The target is the ArnR1-like winged helix-turn-helix domain-containing protein, whose fold is best known from DNA-binding proteins. The binder is a nanobody of 122 residues, and both chains are numbered sequentially from their first residue.

Target sequence: MIIVNLDLELFRSILVAVKKAPSSIVKNNYSIRFDGVHPTTTDYHIHWLIQEGFLAAIDPEYKDREYDYINIELTPKGRQLLDLLTNQDNFEKARAILEDSAIPMTLDALLSVFMKQ

Starting nanobody: QVQLVESGGGLVQAGGSLRLSCAASGRTVDDLYTGWFRQAPGKERDIVAAIDGGGGSTYYADSVKGRFTISRDNAKNTVYLQMNSLKPEDTAVYYCNAIGLDPDTNDIINSWGQGTQVTVSS

Here is the predicted structure of the unmutated complex.
Amino acid sequence: MIIVNLDLELFRSILVAVKKAPSSIVKNNYSIRFDGVHPTTTDYHIHWLIQEGFLAAIDPEYKDREYDYINIELTPKGRQLLDLLTNQDNFEKARAILEDSAIPMTLDALLSVFMKQ
Amino acid sequence: QVQLVESGGGLVQAGGSLRLSCAASGRTVDDLYTGWFRQAPGKERDIVAAIDGGGGSTYYADSVKGRFTISRDNAKNTVYLQMNSLKPEDTAVYYCNAIGLDPDTNDIINSWGQGTQVTVSS
């Protein structure tokens, strides 16, 4: 279980970028970049989404860098998280929960709070 | 809109065991993210253990791993903390916290119990 105390806006931006990319384009972590965000920060968040099962990707056996994912795609669980984070009311509630929660939260735990409705 | 009542605290010798209960009312606990916290005199309130709704994934602070177990009984609407191999440093007031989203009002739930004292004597 990974305890999340991180930037929900960046998670949302990554998920939106993966959804919006044309299906004819092979998506990798190097193609997901945002002005004003260091690439290492973005790659760490992509890695986390893959480890938590929100994204699916291929991790090539032979690579030169710490993060080198290819064929990044949304999973059904990733779609659920995207839908949560792109609803403005739910996004603000999720942020408030993370800011005010004394219990360490994972993205899975956060999603479970909303999806049981 | 959930009320939490802790029980099961008391005085116990080092090496002993206690089981704390957090009984919920007003709504079911099975979809709440529930945690146990403790606060020793002069210290900040620290996380001890947590259990998510749904699948029941658990979290433990390093200081209690292997000694404490969190569990949930949905039929009794109660979350438990089984504390084994107790040490004097486990002495604290133990609090239950539940976090969730009310499905009817869509309001955030973040409720605390009143606490139960655990004292471990040497």

All structures and effects described here were computed from models of the interface; none was measured at the bench.

In the starting model, the nanobody sat against a greasy target loop, Ser101 to Thr106, and the helical residues on either side of it. From CDR1, Tyr33 covered the target's Ile103, Pro104, Met105 and Ala109 and hydrogen-bonded to the backbone of Pro104, while Asp31 lay against Lys116. The framework residues Phe37, Ile47 and Trp112 lined the stretch from Ala102 to Pro104, and Tyr59 of CDR2 reached Ile3 and Pro104. CDR3 supplied Ile99 against Ser101 and Ile103, Leu101 against Phe114, and Ile108 against Lys93 and Ile97. The backbone of Asn106 also hydrogen-bonded to Lys93.

## Ile108Leu

The first mutant carried Ile108Leu, late in CDR3, and it scored below the parent, here the starting design. Ile108 had rested on the target's Lys93 and Ile97, a small patch of helix where an aliphatic side chain is at home. With Leu108 the model did not settle on a reliable arrangement, so the new contacts cannot be read. Leucine is as large and as greasy as isoleucine, which leaves the different branching of the side chain as a possible but unproven reason. The parent kept Ile108.

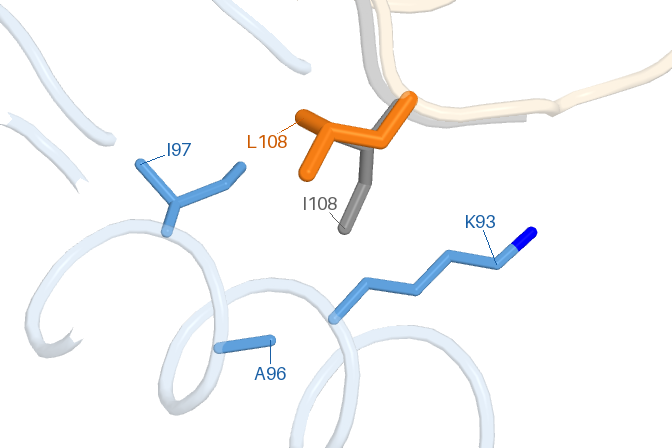
Close-up of Ile108Leu, with the old side chain in gray, the new one in orange and target residues Lys93, Ala96 and Ile97 in blue. These views use one predicted model apiece and draw its polar contacts as dashes; the discussion ignores those that don't recur across predictions.

## Leu101Ile

Leu101Ile, in the middle of CDR3, is predicted to be helpful, and the mutant scored above the parent by a clear margin. Leu101 had touched only Phe114 of the target; Ile101 lay against both Val113 and Phe114. Ile47 gave up its contact with Ile103 in the same model. The broader greasy contact at residue 101 probably outweighed that loss. This mutant became the new parent.

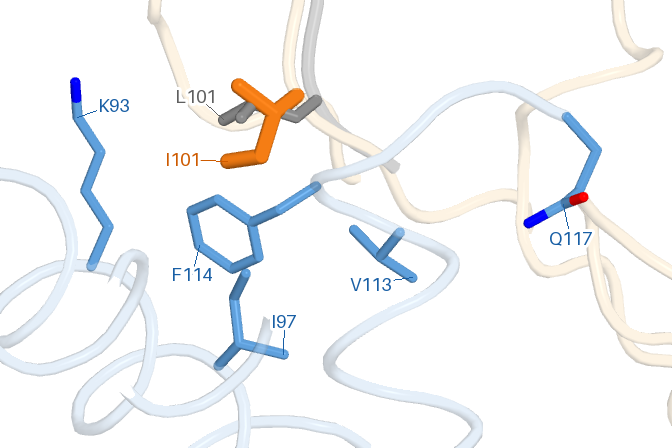
Close-up of Leu101Ile with target residues Lys93, Ile97, Val113, Phe114 and Gln117.

## Gly100Leu

Next door, Gly100Leu is predicted to be strongly harmful. Gly100 had only grazed Val113 of the target, so little direct contact was at stake. The model with Leu100 gave no trustworthy placement. A likely reason is size: a bulky side chain was added where the parent had none, close to the target surface. The parent was unchanged.

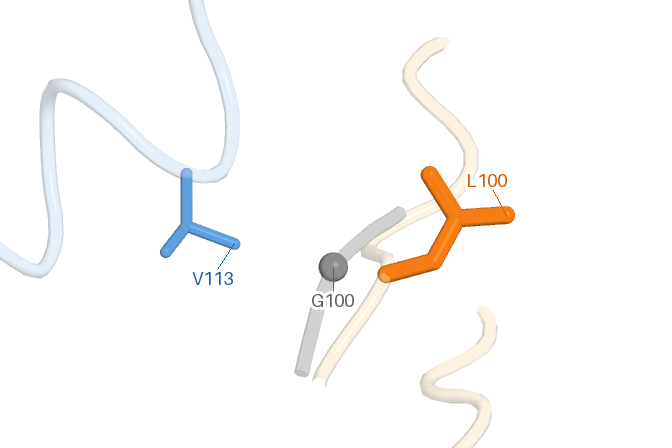
Close-up of Gly100Leu, with the mutant laid onto the earlier design's pose, and target residue Val113.

## Ile108Leu in the new parent

Ile108Leu was then tested beside Ile101, and this mutant scored far below the parent. Ile108 still sat on the target's Lys93 and Ile97, and Leu108 again had no dependable position in the model. The contacts do not say why the penalty was larger this time. Both tests do agree in direction, and Ile108 stayed.

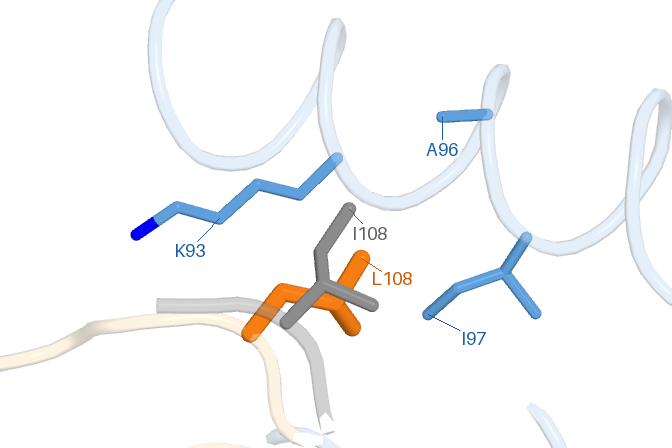
Close-up of Ile108Leu in the new parent with target residues Lys93, Ala96 and Ile97.

## Asp30Ser + Tyr33Leu + Pro103Tyr

This mutant combined two CDR1 mutations with one in CDR3, and together they are predicted to boost binding by a large margin. Tyr33 had covered the target's Ile103, Met105 and Ala109 and hydrogen-bonded to the backbone of Pro104. Leu33 gave up that hydrogen bond, kept the three greasy contacts and added Val113. Asp30 had no steady contact, and Ser30 only brushed Gln117. At position 103, proline and tyrosine both lay against Lys116. Leucine's purely nonpolar side chain plausibly suits the greasy pocket around residue 33, but the three mutations were never separated, so the gain belongs to the set. All three were carried forward.

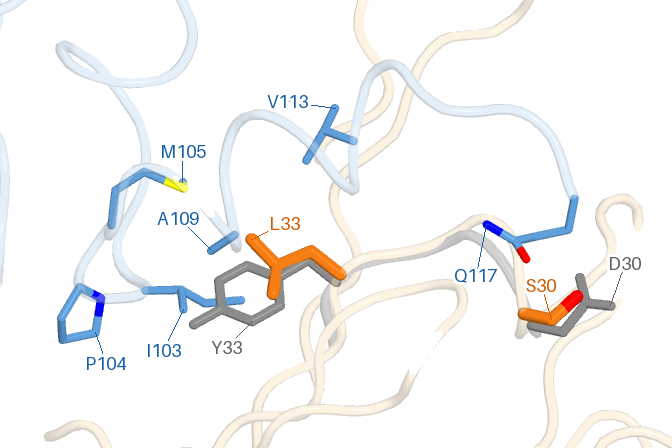
Close-up of Tyr33Leu and Asp30Ser with target residues Ile103, Pro104, Met105, Ala109, Val113 and Gln117.

## Asp31Asn

Asp31Asn, in CDR1, is predicted to be harmless: the mutant scored about level with the parent. Asp31 had hydrogen-bonded to the backbone of the target's Gln117. Asn31 lost that bond and made only light contact with Ser112, Val113, Met115 and Gln117. Meanwhile the backbone of Gly53 gained a hydrogen bond to Ser112, which may have balanced the account. With no clear advantage, the mutation was not adopted, and the parent retained Asp31.

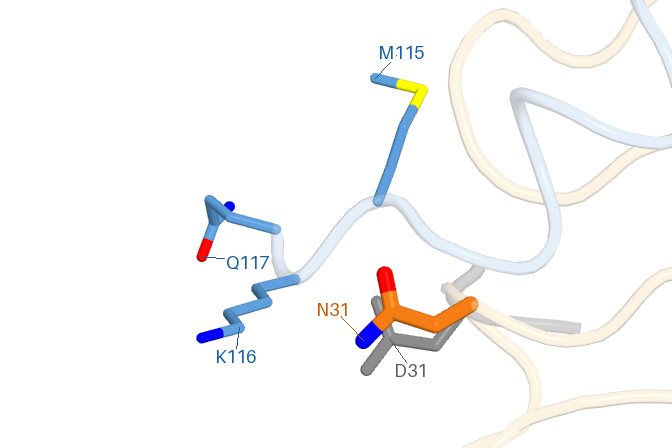
Close-up of Asp31Asn with target residues Met115, Lys116 and Gln117.

## Arg27Glu + Tyr59Arg

This pair, one mutation in CDR1 and one in CDR2, put the mutant clearly above the parent. Residue 27 had no steady contact with the target either before or after. Tyr59 had lain against Pro104, whereas Arg59 hydrogen-bonded to the backbone of Pro104 and rested on Thr106. Elsewhere, the backbone of Gly53 hydrogen-bonded to Ser112, Ile101 reached Lys93, and the side chain of Asn110 hydrogen-bonded to the backbone of Asp100. Arginine's long, polar side chain probably suits this exposed loop edge, though a contribution from Glu27 cannot be excluded. Both mutations entered the parent.

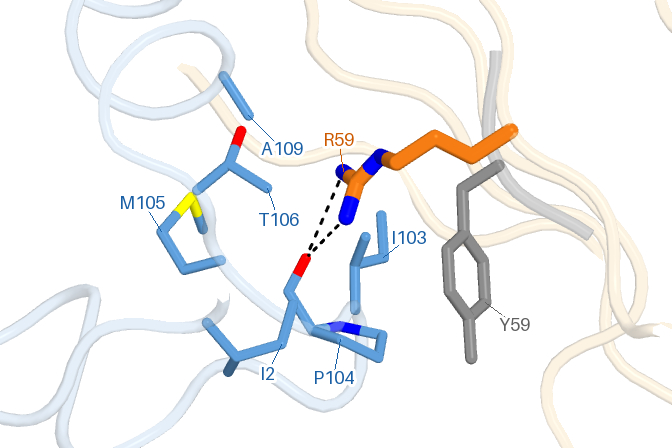
Close-up of Tyr59Arg with target residues Ile2, Ile103, Pro104, Met105, Thr106 and Ala109.

## Asn106Leu

Asn106Leu, in CDR3, made almost no difference to the score. Asn106 had hydrogen-bonded to the target's Lys93, and Leu106 still did so, but through its backbone. Tyr103 lost a hydrogen bond from its side chain to the backbone of Phe114. Since Lys93 kept a partner, the polar side chain at 106 may matter little. The parent stayed as it was, with Asn106.

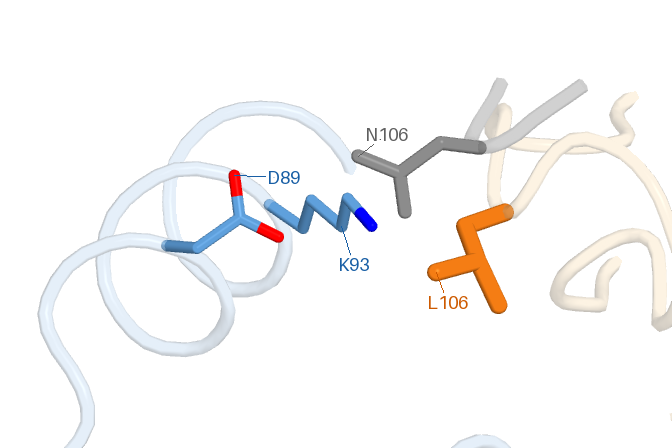
Close-up of Asn106Leu with target residues Asp89 and Lys93.

## Gly35Asn

Gly35Asn, at the end of CDR1, is predicted to diminish binding severely. Gly35 had made only a glancing contact with the target's Ile103, and the model with Asn35 offered no reliable pose to compare. The likeliest explanation is lack of room for a side chain at this position. Gly35 was retained.

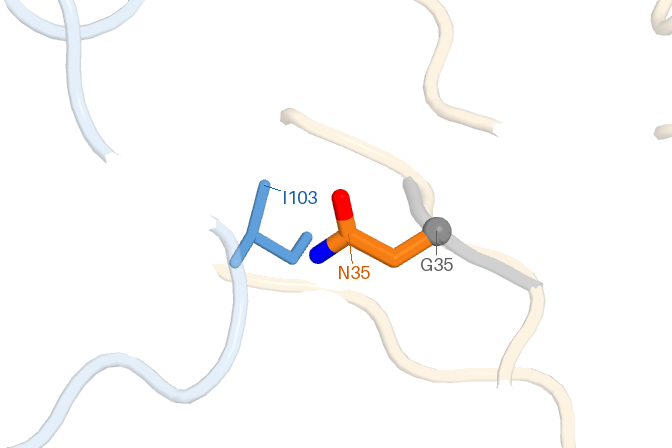
Close-up of Gly35Asn, with the mutant laid onto the earlier design's pose, and target residue Ile103.

## Gly35Val + Gly54Ala

Here two glycines were replaced, one in CDR1 and one in CDR2, and the mutant scored far below the parent. Gly35 had lightly met Ile103 and Gly54 had lightly met Gln117; neither replacement could be placed with confidence. Valine is nonpolar, unlike asparagine, so added bulk at 35 fits both results better than polarity does. Still, the share due to Ala54 is unknown. Neither mutation was kept.

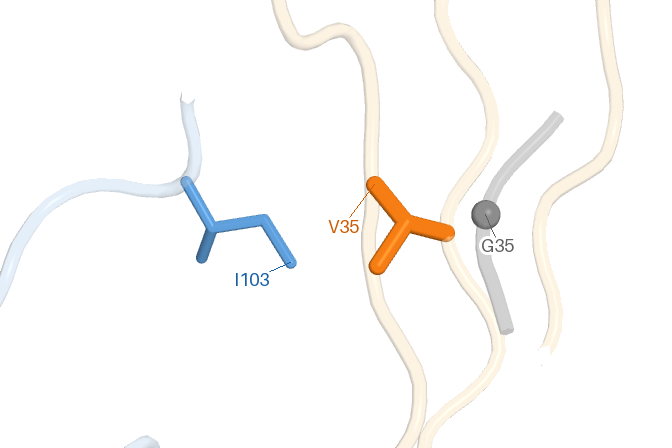
Close-up of Gly35Val with target residue Ile103.

## Asp31Trp + Gly100Leu + Ile101Leu

This mutant changed one CDR1 residue and two neighbors in CDR3, and the combination is predicted to be very harmful. Asp31 had lightly touched Val113, Lys116 and Gln117, while Trp31 held no steady contact. Leu100 held none either. Ile101 had rested on Lys93, Val113 and Phe114, but Leu101 merely skimmed Gln117. Leu32 gained Val113 and Ile47 gained Ile103, yet Leu33 lost Ala109 and Val113, and Gly53 lost its hydrogen bond to Ser112. Bulk at position 100 may have pushed the loop out of place, as Gly100Leu had been harmful alone, but the three effects cannot be separated. The parent was untouched.

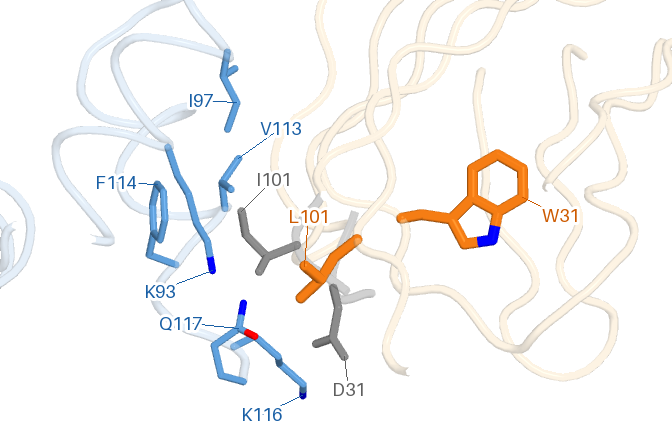
Close-up of Ile101Leu and Asp31Trp with target residues Lys93, Ile97, Val113, Phe114, Lys116 and Gln117.

## Gly53Arg

Gly53Arg, in CDR2, scored below the parent, a plain loss though not a large one. The backbone of Gly53 had hydrogen-bonded to the target's Ser112. Arg53 used its side chain instead, hydrogen-bonding to the backbones of Ser112 and Met115 and lying against Ser112 and Val113. Leu33, however, lost Ala109. Extra contacts at 53 thus came with a poorer score, and the contacts do not fully explain it. Gly53 remained in the parent.

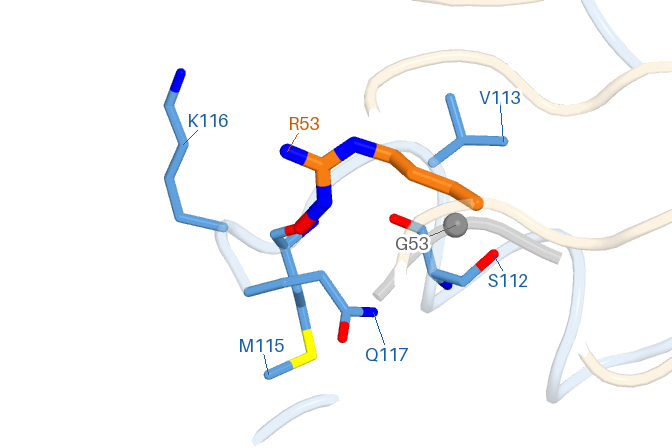
Close-up of Gly53Arg with target residues Ser112, Val113, Met115, Lys116 and Gln117.

## Asp52Gly + Tyr103Phe

This pair, in CDR2 and CDR3, is predicted to be strongly harmful. Asp52 had lain against the target's Ala109. Tyr103 had rested on Lys116 and hydrogen-bonded to the backbone of Phe114. Neither new residue had a dependable position. Phenylalanine lacks the hydroxyl needed for that hydrogen bond, but Asn106Leu had also cost the bond with little change in score, so its loss alone is a doubtful explanation. Both original residues stayed.

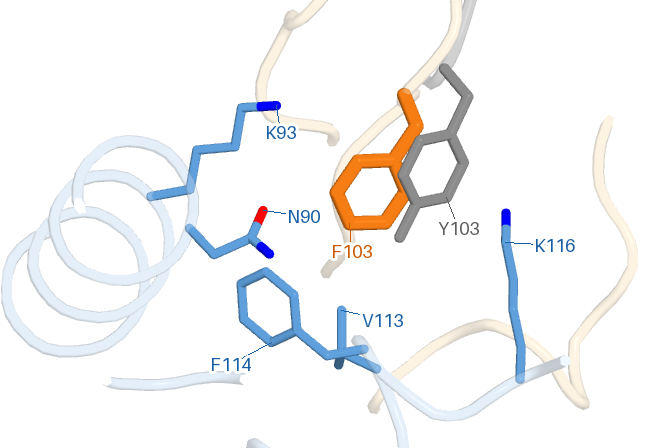
Close-up of Tyr103Phe with target residues Asn90, Lys93, Val113, Phe114 and Lys116.

## Leu33Val + Gly35Glu + Tyr103Thr

With two mutations in CDR1 and one in CDR3, this mutant fell far below the parent. Val33 kept Ala109 and Val113 but lost Ile103 and Met105. Glu35, like Gly35, made only slight contact with Ile103. Thr103 grazed Lys116 and lost the hydrogen bond to the backbone of Phe114. Arg59 also lost its hydrogen bond to the backbone of Pro104, and Ile99 its contact with Ser101. Asn106 merely switched to its backbone to hold Lys93, and Asn110 gained a hydrogen bond to Asp100. Smaller side chains at 33 and 103 probably covered the target less well, though Glu35 may have done as much damage. None of the three was adopted.

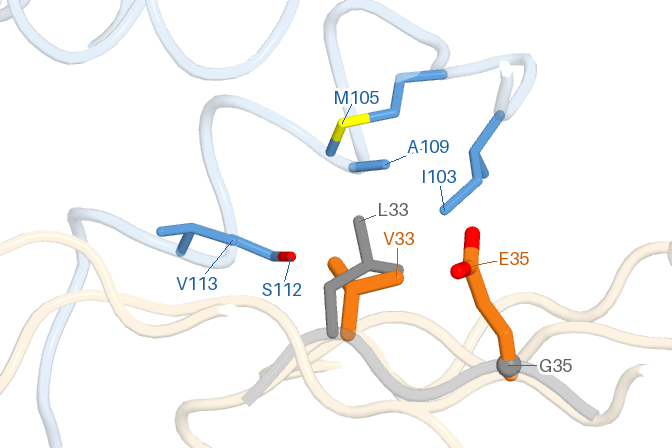
Close-up of Leu33Val and Gly35Glu with target residues Ile103, Met105, Ala109, Ser112 and Val113.

## Leu33Trp + Asp52Tyr

Two large aromatic residues, one in CDR1 and one in CDR2, are together predicted to diminish binding greatly. Leu33 had nestled among the target's Ile103, Met105, Ala109 and Val113, with Asp52 beside it on Ala109. The model placed neither Trp33 nor Tyr52 reliably. Both are much larger than what they replaced, so crowding around Ala109 is a reasonable guess. The parent kept Leu33 and Asp52.

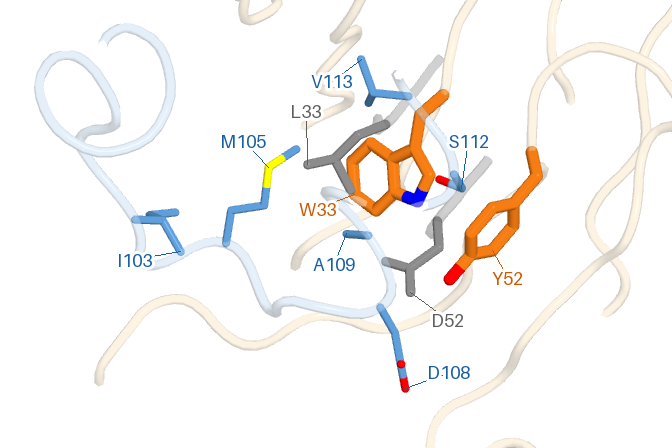
Close-up of Leu33Trp and Asp52Tyr with target residues Ile103, Met105, Asp108, Ala109, Ser112 and Val113.

## Gly54Ser + Gly100Ser + Asn110Ser

This mutant placed serine at one CDR2 and two CDR3 positions, and it scored far below the parent. Gly54 had brushed Gln117, Gly100 had brushed Val113, and the side chain of Asn110 had hydrogen-bonded to the backbone of Asp100. None of the serines had a trustworthy pose. Serine's shorter side chain may not reach Asp100 as asparagine did, but the two lost glycines could matter equally. The parent stood.

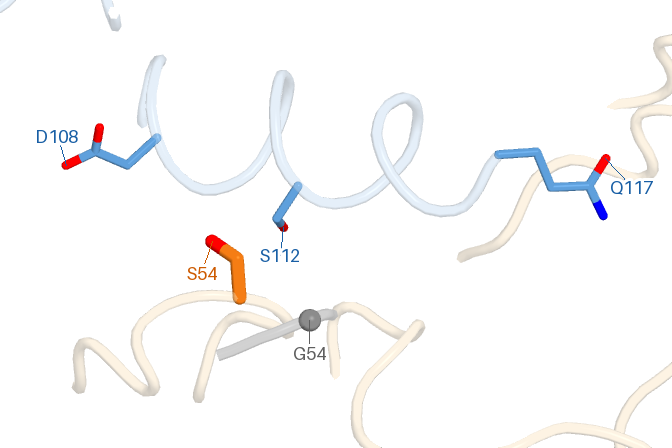
Close-up of Gly54Ser with target residues Asp108, Ser112 and Gln117.

## The best design and what the target wants

The overall best was the mutant that had gained Arg27Glu + Tyr59Arg, on top of Leu101Ile and Asp30Ser + Tyr33Leu + Pro103Tyr. It is predicted to be far better than the starting design, with a confidently modelled interface.

Final nanobody: QVQLVESGGGLVQAGGSLRLSCAASGETVSDLLTGWFRQAPGKERDIVAAIDGGGGSTRYADSVKGRFTISRDNAKNTVYLQMNSLKPEDTAVYYCNAIGIDYDTNDIINSWGQGTQVTVSS

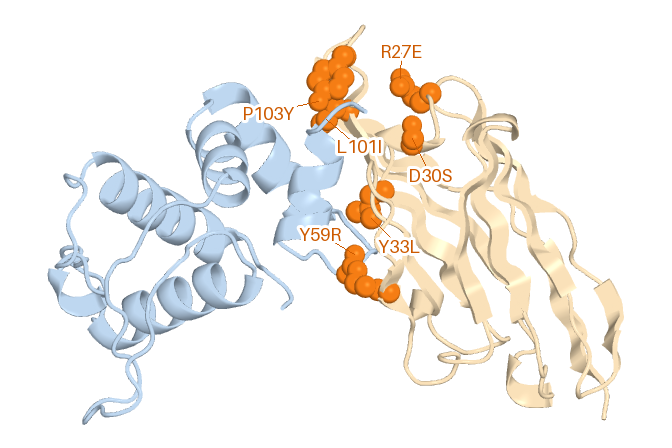
The whole final complex, with the target in pale blue, the binder in pale orange and the side chains that differ from the start as orange spheres.

The predictions favor a greasy center with polar contacts around it. At binder position 33, a mid-sized aliphatic leucine facing Ile103, Met105, Ala109 and Val113 looks best; valine and tryptophan appeared only in poor combinations. Isoleucine is favored at 101, against Lys93, Val113 and Phe114, and at 108, against Lys93 and Ile97, where leucine lost twice. Phe37, Ile47, Ile99 and Trp112 complete the greasy surface but were never varied.

Around that center, Arg59 appears to suit the Pro104 and Thr106 edge, and Tyr103 the Lys116 and Phe114 corner, though both were tested only in company. Asp52 and Asn110 are likewise worth keeping, on shared evidence. Positions 31 and 106 look more forgiving, since Asp31Asn and Asn106Leu each changed little.

Above all, the predictions favor leaving the glycines alone. Side chains at 35 and 100 were strongly harmful when tested singly, arginine at 53 was harmful despite added contacts, and changes at 54 appeared only in failing combinations.